Student: The target is a DUF4360 domain-containing protein from a Pseudomonadota bacterium.

Target sequence: MALHPPQGSVKIKSIDPKGSGCPSLDSVSTNISDDGRAFTVSFSEFAAAIGPGLSPSDARKNCALVATLQVPAGWQFSIATFNYRGYMQLDHGIKASHATQYWFQGESDTGYVKAEVSGPAAKDFVYSDKVGLSSVYLPNRWSPCNVQRALIINPSVSLRKNPGASANAQGFIANDTVDGEVDNVFGLSWRRC

Starting minibinder sequence: MSPEDLAKKYQKREGLLYKDYVILIFKDKDKKGRDRYAVVLILKERPKGSAIKYIRVYLYPDQ

The two are predicted to dock like this:
């Protein structure tokens, strides 16, 4: 019987949010699918605004998501996809930025995806990111099964006024939800428990 | 009546508390090209246990 890693063997065990866009546990709702391959996070406070009477801190928000992954032993590669859904309303002279940084805890490799929109704009948006994930264990190393690893996903939204923008220019951007999925897992070698 | 005054009346009709939020009023067009005000309400202090996000209301004063 040939031993091959099953596709989709990486499982999401938990999602732990922290940031100015998710300042308390009741400002987020998380759901992880039964097979551990997908998650959804809904945000109640992940919104930034710019305009008269607003502070610079109102114009920038983030929510770092610490996704704890169960990873099979051995070398493997997978693709994670993330779909951010939200809304923006931008006056002329306002620029919005939606950016996400991705990395494994303890690893130097990082991913960065950025989208910018200049006003005028009034739209619901969907931003989709694809990120390559890898985890390597050498076949001759003796390790426990079901290794846990953290993937950090840090979306941010920000707004700024362009030079020459009206003093009354306003902008708003919100992340309403993120859906994440780990699709394909390939290994050069692994062992079954 | 100003778009701000209309937005405040709409909030009262919907039973929303008036204090502790920011009101942003924008002009835009709907999908049929009709002029409207887009009113975005950002709650500074969300009610405990509420899943309420920011609130978006459209007002059509000129038709």

Tutor: Every structure and every change in binding here comes from prediction, not measurement.

Student: The first trial puts tyrosine in place of the binder's Leu24. What happens?

Tutor: It is predicted to be very harmful. Leu24, on the binder's first strand, rests against the target's Phe172, and with tyrosine there is no reliable model of the complex. The larger ring and its polar hydroxyl may not fit a spot that suits a compact hydrophobic side chain. The starting design remains the parent sequence.

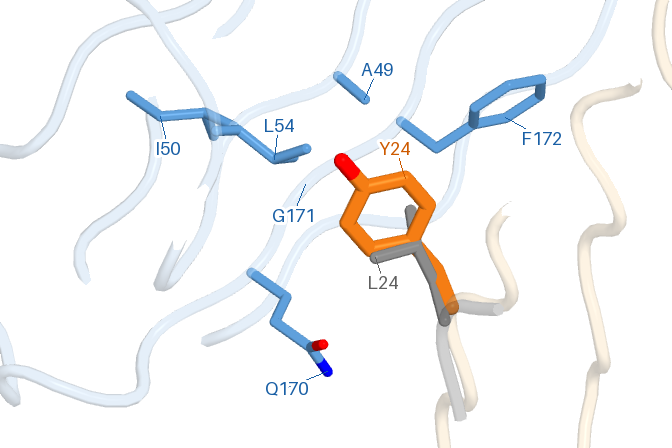
Tyrosine in place of Leu24, overlaid on the parent pose near target Leu54 and Phe172, with the old side chain gray, the new one orange and target residues blue. Only one of the repeated predictions is pictured each time, with dashes for its possible hydrogen bonds; the description keeps to bonds found in a majority of the models.

Student: What about arginine in place of Lys53?

Tutor: That substitution is predicted to be harmful. Lys53 sits in a binder loop against the target's Ser44, and arginine keeps both that contact and the positive charge. The contacts do not explain the loss, and lysine stays.

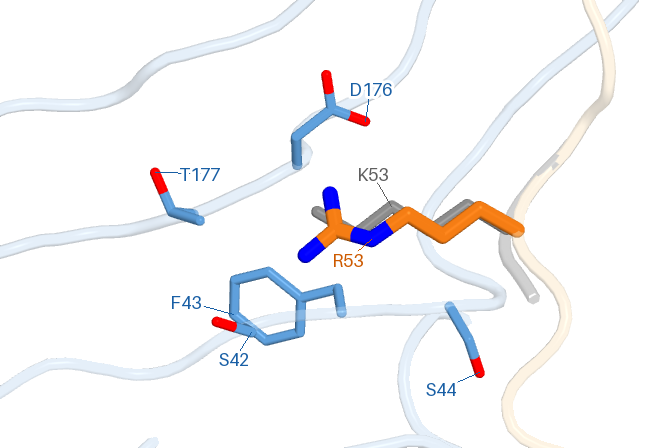
Arginine in place of Lys53, near target Phe43, Ser44 and Asp176.

Student: Suppose we have tryptophan in place of Val22 and methionine in place of Arg56.

Tutor: The pair is predicted to be very harmful. In the parent sequence, Val22 on the first strand touches target Leu54, while Arg56 on the third lies against target Tyr87 and forms a salt bridge with Asp124. The variant has no dependable placement on the target. Tryptophan may be too bulky, and methionine cannot form a salt bridge, but either could be responsible. Neither is kept.

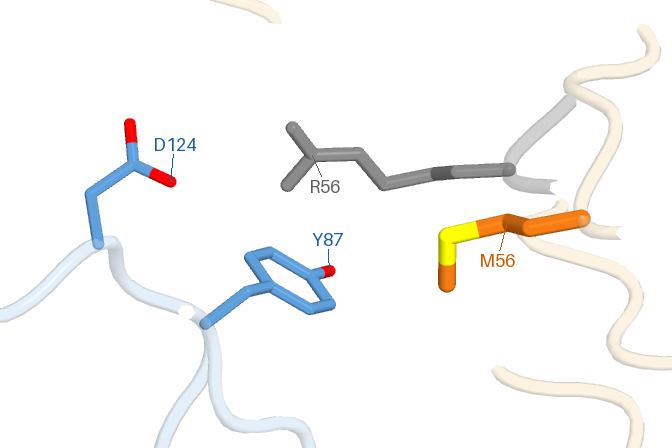
Methionine in place of Arg56, with target Tyr87 and Asp124.

Student: And valine in place of Ala38, with glutamate in place of Lys48?

Tutor: Together they are predicted to be harmful. Ala38, on the second strand, only grazes target Tyr87 and Gln89, and valine sits more firmly on Tyr87. Loop residue Lys48 brushes target Asp26, whereas glutamate, which shares that residue's negative charge, makes no lasting contact. The binder also shifts, taking its Leu24 and Ile42 off target Phe172, although its Phe26 now reaches that ring. The two effects cannot be separated, and both substitutions are dropped.

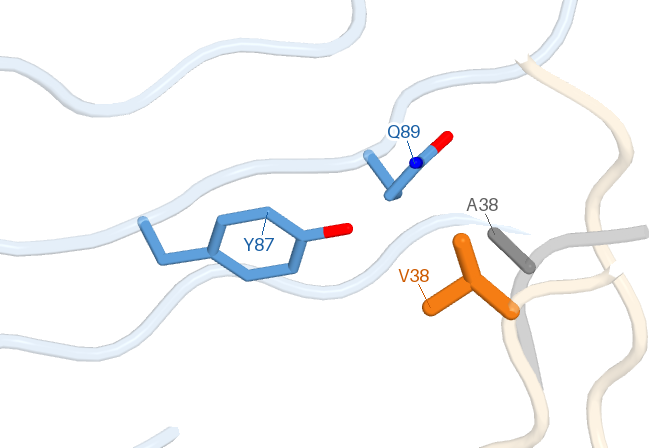
Valine in place of Ala38, with target Tyr87 and Gln89.

Student: How does leucine in place of Ile52 fare?

Tutor: It is predicted to be helpful. Isoleucine in this binder loop hardly reaches the target's Ser44, while leucine settles against both Ser44 and Val178. The two side chains are the same size, but leucine branches farther from the backbone, which probably suits this surface better. Leu52 joins the parent sequence.

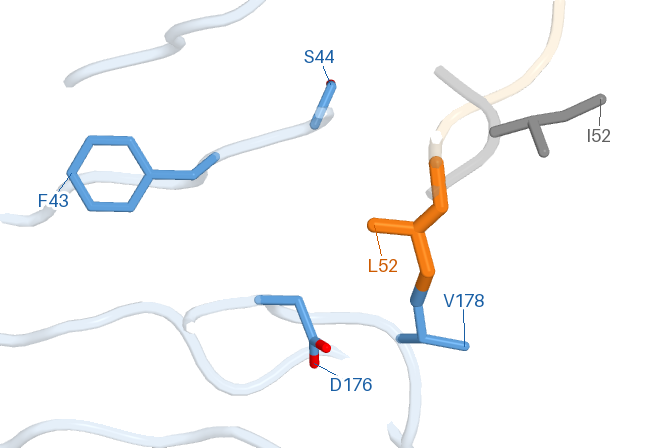
Leucine in place of Ile52, with target Phe43, Ser44, Asp176 and Val178.

Student: What comes of valine in place of Ile23 and histidine in place of Phe26?

Tutor: This combination is predicted to be helpful. Both lie on the first strand, and position 23 only skims target Gln170 before and after. Phe26 lay against target Gln89, Asp91 and the stretch from Gln170 to Phe172. His26 touches Gln89, Leu90 and Pro120, and hydrogen-bonds to Asp91 and the backbone of Leu90. The binder's Ala38 gains a backbone hydrogen bond to Gln89, while its Asp28 loses a bond to that residue.

A ring with polar nitrogens plausibly suits this polar patch, though this trial alone cannot assign the credit. Both substitutions are carried forward.

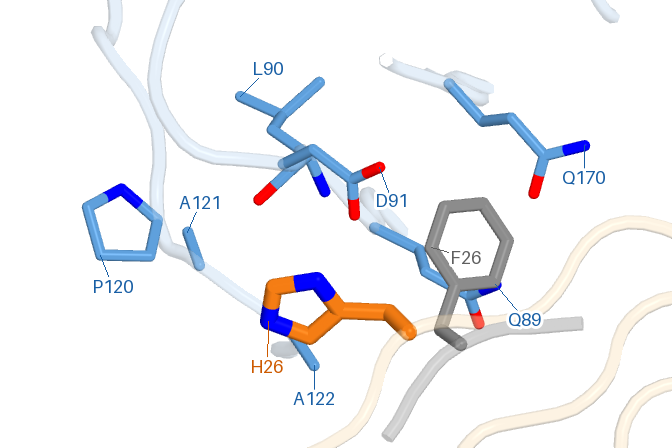
Histidine in place of Phe26, with target Gln89, Leu90, Asp91 and Pro120.

Student: What does serine in place of Arg46 do?

Tutor: Serine there is predicted to be very harmful. From its binder loop, Arg46 forms salt bridges with target Asp26 and Glu45, hydrogen-bonds to the Asp26 backbone and touches Ser44. Short, uncharged serine holds none of these. The binder moves, losing the hydrogen bonds from its His26 and Ile25 too, so the arginine seems to steady the whole arrangement. It stays.

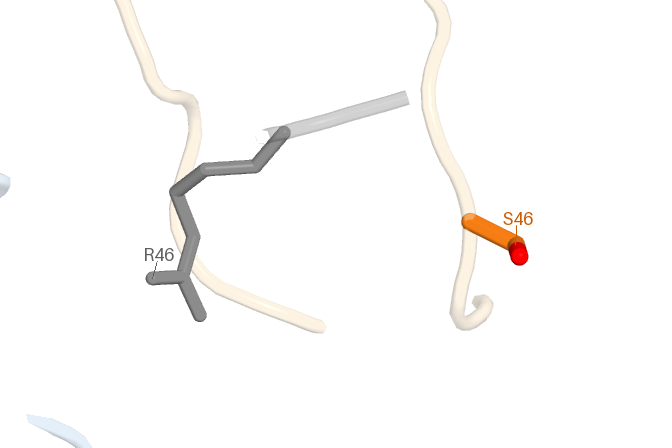
Serine in place of Arg46, with the old binder overlaid on the new pose and no target residue near enough to be drawn.

Student: And tyrosine in place of Asp28?

Tutor: The substitution is predicted to be harmful. Asp28, on the first strand, now makes only glancing contact with target Ala122, and tyrosine finds no steady partner. The binder's Arg46 also stops nestling against target Glu45. The added ring apparently gains nothing, though these small changes do not fully explain the result. Asp28 is retained.

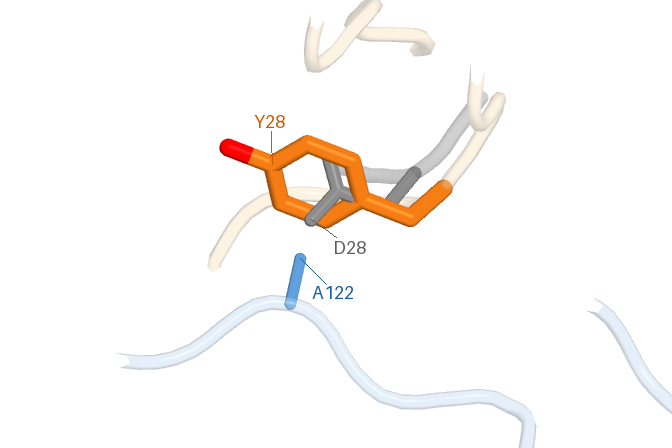
Tyrosine in place of Asp28, near target Ala122.

Student: What about tryptophan in place of Val39?

Tutor: It is predicted to be very harmful. Either residue at this second-strand position makes only faint contact with target Gln89, so the interface offers no explanation. Such a large ring might disturb the binder's own fold, but that is a guess. Valine stays.

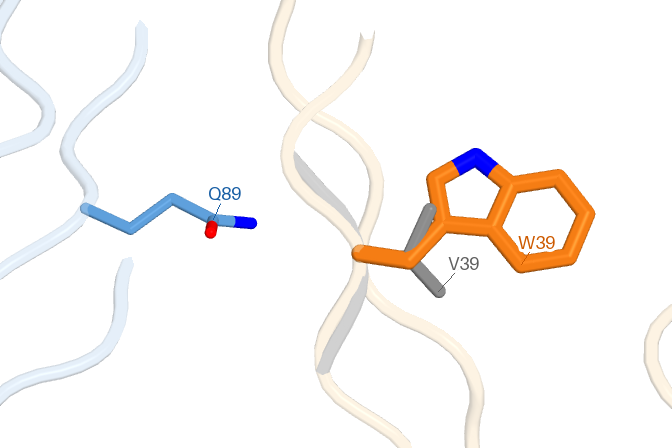
Tryptophan in place of Val39, near target Gln89.

Student: What follows from proline in place of Ser50?

Tutor: Proline is predicted to be helpful. Ser50 has no stable contact with the target, and proline only brushes target Asp26 and Ser44, but the surrounding loop changes partners. The binder's Arg46 gives up Ser44 and its bonds to Asp26, and now touches target Pro23 and hydrogen-bonds to Ser24. The binder's Pro47 comes to rest on target Glu45. Proline restricts the backbone, so it may hold the loop in a favorable shape. Pro50 enters the parent sequence.

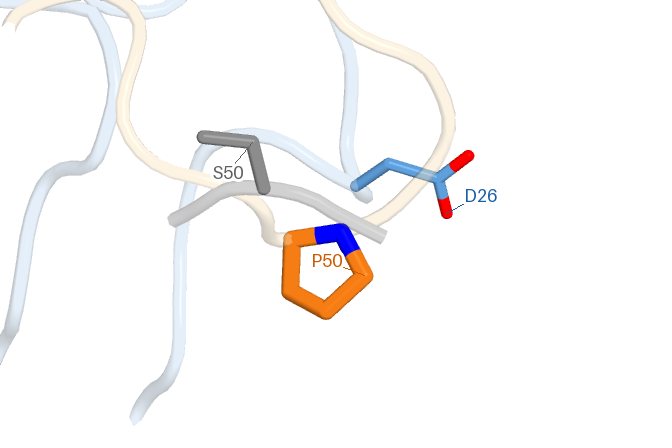
Proline in place of Ser50, near target Asp26, with the old binder overlaid on the new pose.

Student: What if we put isoleucine in place of Val23 and phenylalanine in place of His26?

Tutor: Restoring those two starting residues is predicted to be very harmful. Val23 has little contact with target Gln170, but His26 hydrogen-bonds to target Asp91 and the Leu90 backbone, which a phenylalanine ring cannot do. The variant has no trustworthy bound structure to inspect, so those bonds are only a suspected cause. The parent sequence is unchanged.

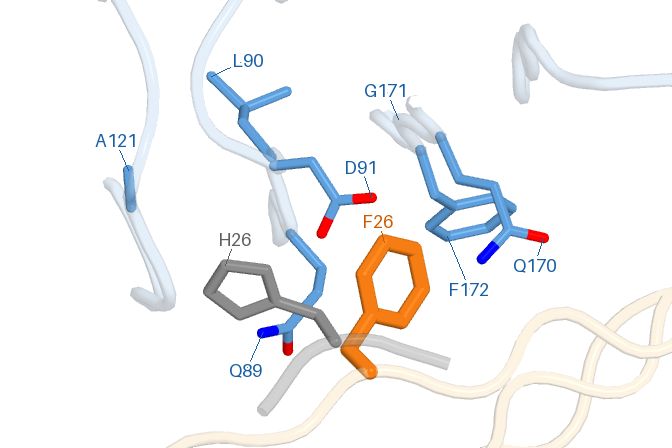
Phenylalanine in place of His26, near target Gln89, Leu90 and Asp91.

Student: And phenylalanine in place of Tyr54?

Tutor: That is predicted to be very harmful. Tyr54, on the third strand, lies against target Ala47, Phe172 and Ala174 and hydrogen-bonds to Asp176. Phenylalanine keeps Ala47 and Phe172 but loses the other two, and the binder's Val22, Arg46 and Pro47 each lose a contact as well. Only a hydroxyl has been removed, which suggests that its bond to Asp176 helps position the binder. Tyrosine stays.

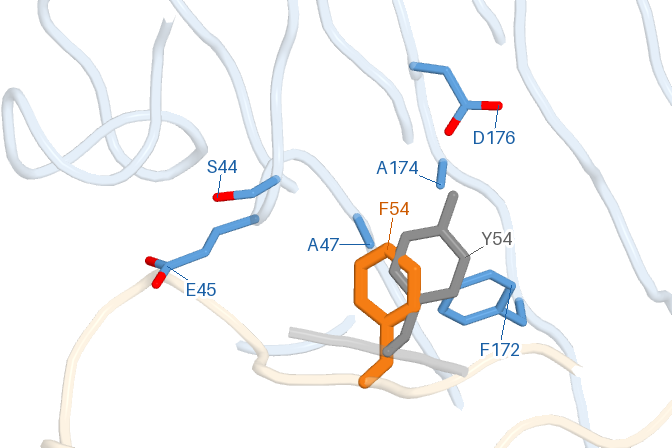
Phenylalanine in place of Tyr54, with target Ala47, Phe172, Ala174 and Asp176.

Student: What does phenylalanine in place of His26 do alone?

Tutor: By itself it is predicted to be very harmful. No convincing complex emerges, even with Val23 present. This isolates position 26 and suggests that, in this parent sequence, histidine's hydrogen bonds to target Leu90 and Asp91 matter. Histidine is kept.

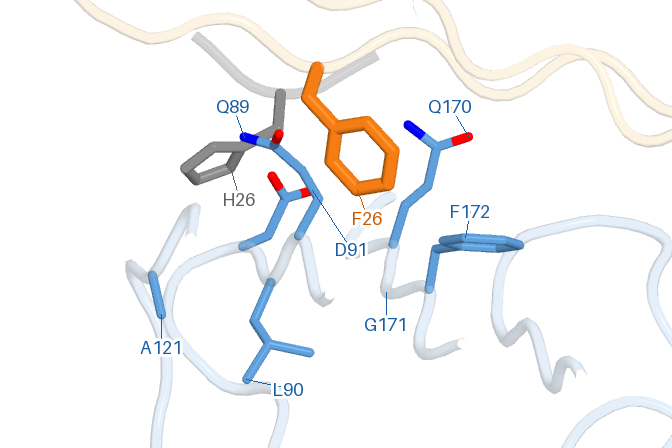
Phenylalanine in place of His26, near target Leu90, Asp91 and Gln170.

Student: And methionine in place of Gln11, together with phenylalanine in place of His26?

Tutor: This pair is predicted to be harmless, leaving things about level. Position 11, in the binder's helix, has no steady target contact with either residue. Phe26 lies against target Gln89, Asp91, Gln170 and Gly171 without histidine's hydrogen bonds, and backbone bonds from the binder's Leu24, Ile25 and Ala38 are lost too. The contacts do not explain why methionine offsets the harm, but histidine is evidently not required in every context. With no gain, the parent sequence stands.

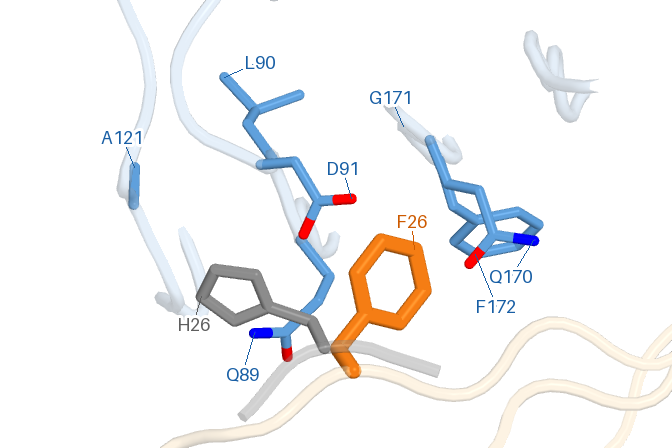
Phenylalanine in place of His26, with target Gln89, Asp91, Gln170 and Gly171.

Student: How about arginine in place of Ile25?

Tutor: Arginine is predicted to be very harmful. Ile25, on the first strand, makes a backbone hydrogen bond to target Gln170, and the variant cannot be placed on the target with any confidence. Arginine could make the same backbone bond, so perhaps isoleucine's shape and hydrophobicity help support the strand. It is not replaced.

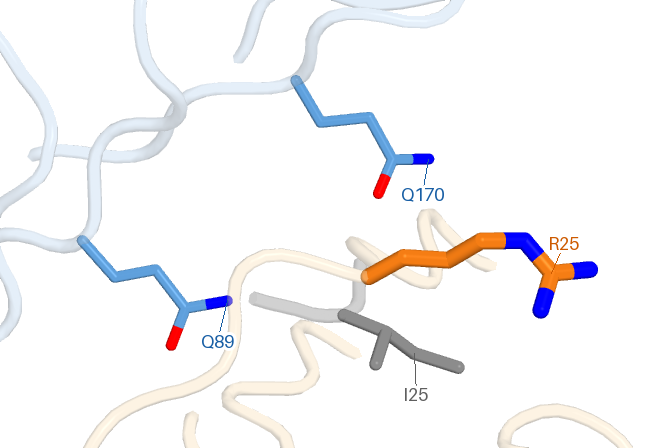
Arginine in place of Ile25, overlaid on the parent pose near target Gln89 and Gln170.

Student: What about valine in place of Ile25, with phenylalanine in place of His26?

Tutor: The two are predicted to be very harmful together. Val25 keeps the backbone bond to target Gln170, while Phe26 trades histidine's hydrogen bonds for contact with target Gln89, Asp91, Gln170 and Gly171. The binder's Leu24 and Ala38 lose their backbone bonds to Gln89, though its Asp28 regains a bond there. Since Phe26 alone is very harmful, valine cannot be singled out. Neither is adopted.

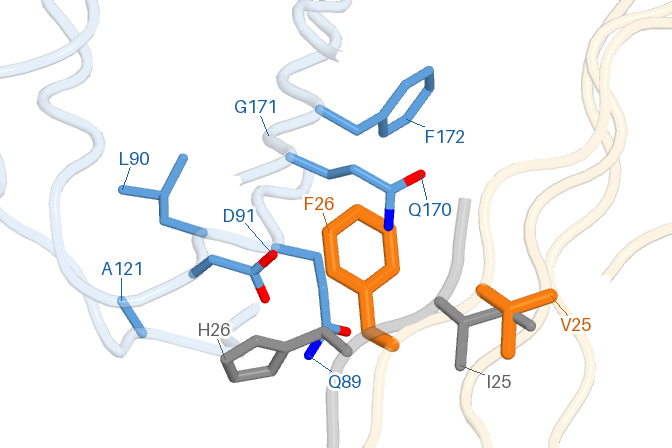
Valine in place of Ile25 and phenylalanine in place of His26, with target Gln89, Asp91, Gln170 and Gly171.

Student: And phenylalanine in place of Ile25?

Tutor: It is predicted to be very harmful. The backbone bond to target Gln170 survives, but the binder's Arg46 loses contact with target Pro23, and its Pro47 with Glu45. The local contacts do not account for this, though hydrophobicity alone seems insufficient at position 25. Isoleucine stays.

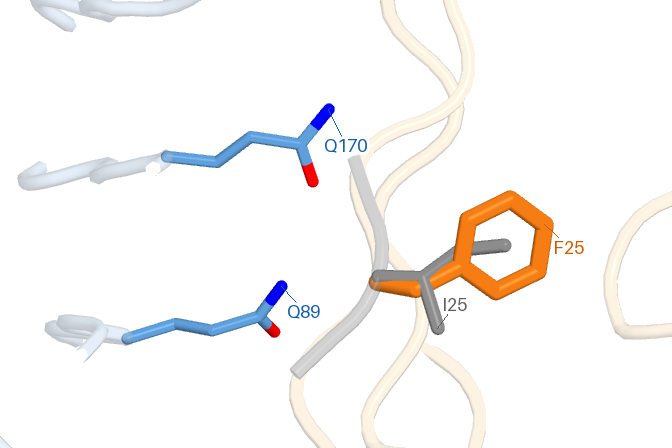
Phenylalanine in place of Ile25, with target Gln89 and Gln170.

Student: Which design comes out best overall?

Tutor: The one carrying Val23, His26, Pro50 and Leu52. It is predicted to be a large improvement on the start, with a confidently modelled interface.

Final sequence: MSPEDLAKKYQKREGLLYKDYVVLIHKDKDKKGRDRYAVVLILKERPKGPALKYIRVYLYPDQ

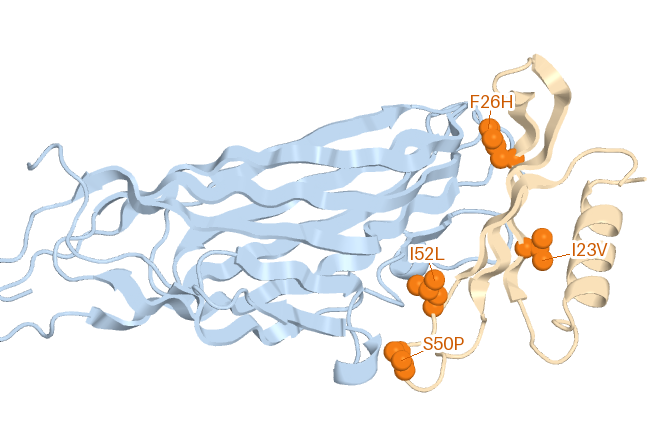
The final complex, with the target pale blue, the binder pale orange and side chains that differ from the start as orange spheres.

Student: So what does this target want from a binder?

Tutor: The predictions favor compact hydrophobic side chains at binder positions 24, 40 and 42 around target Phe172, and valine at 22 against target Leu54. Backbone hydrogen bonds run from binder positions 24 and 38 to target Gln89, from 25 to Gln170 and from 53 to Ser44.

They also favor a partner for each of several acidic target residues: the binder's His26 for Asp91, Tyr54 for Asp176, Arg46 for Glu45 and Arg56 for Asp124, although Arg56 is never changed alone. In the loop near target Ser44, they prefer proline at 50, leucine at 52 and lysine at 53.

They weigh against larger aromatic residues at binder positions 24, 25, 28 and 39, arginine at 25 or 53, serine at 46 and loss of the Tyr54 hydroxyl. Phenylalanine at 26 is also best avoided, since it matches histidine only alongside Met11.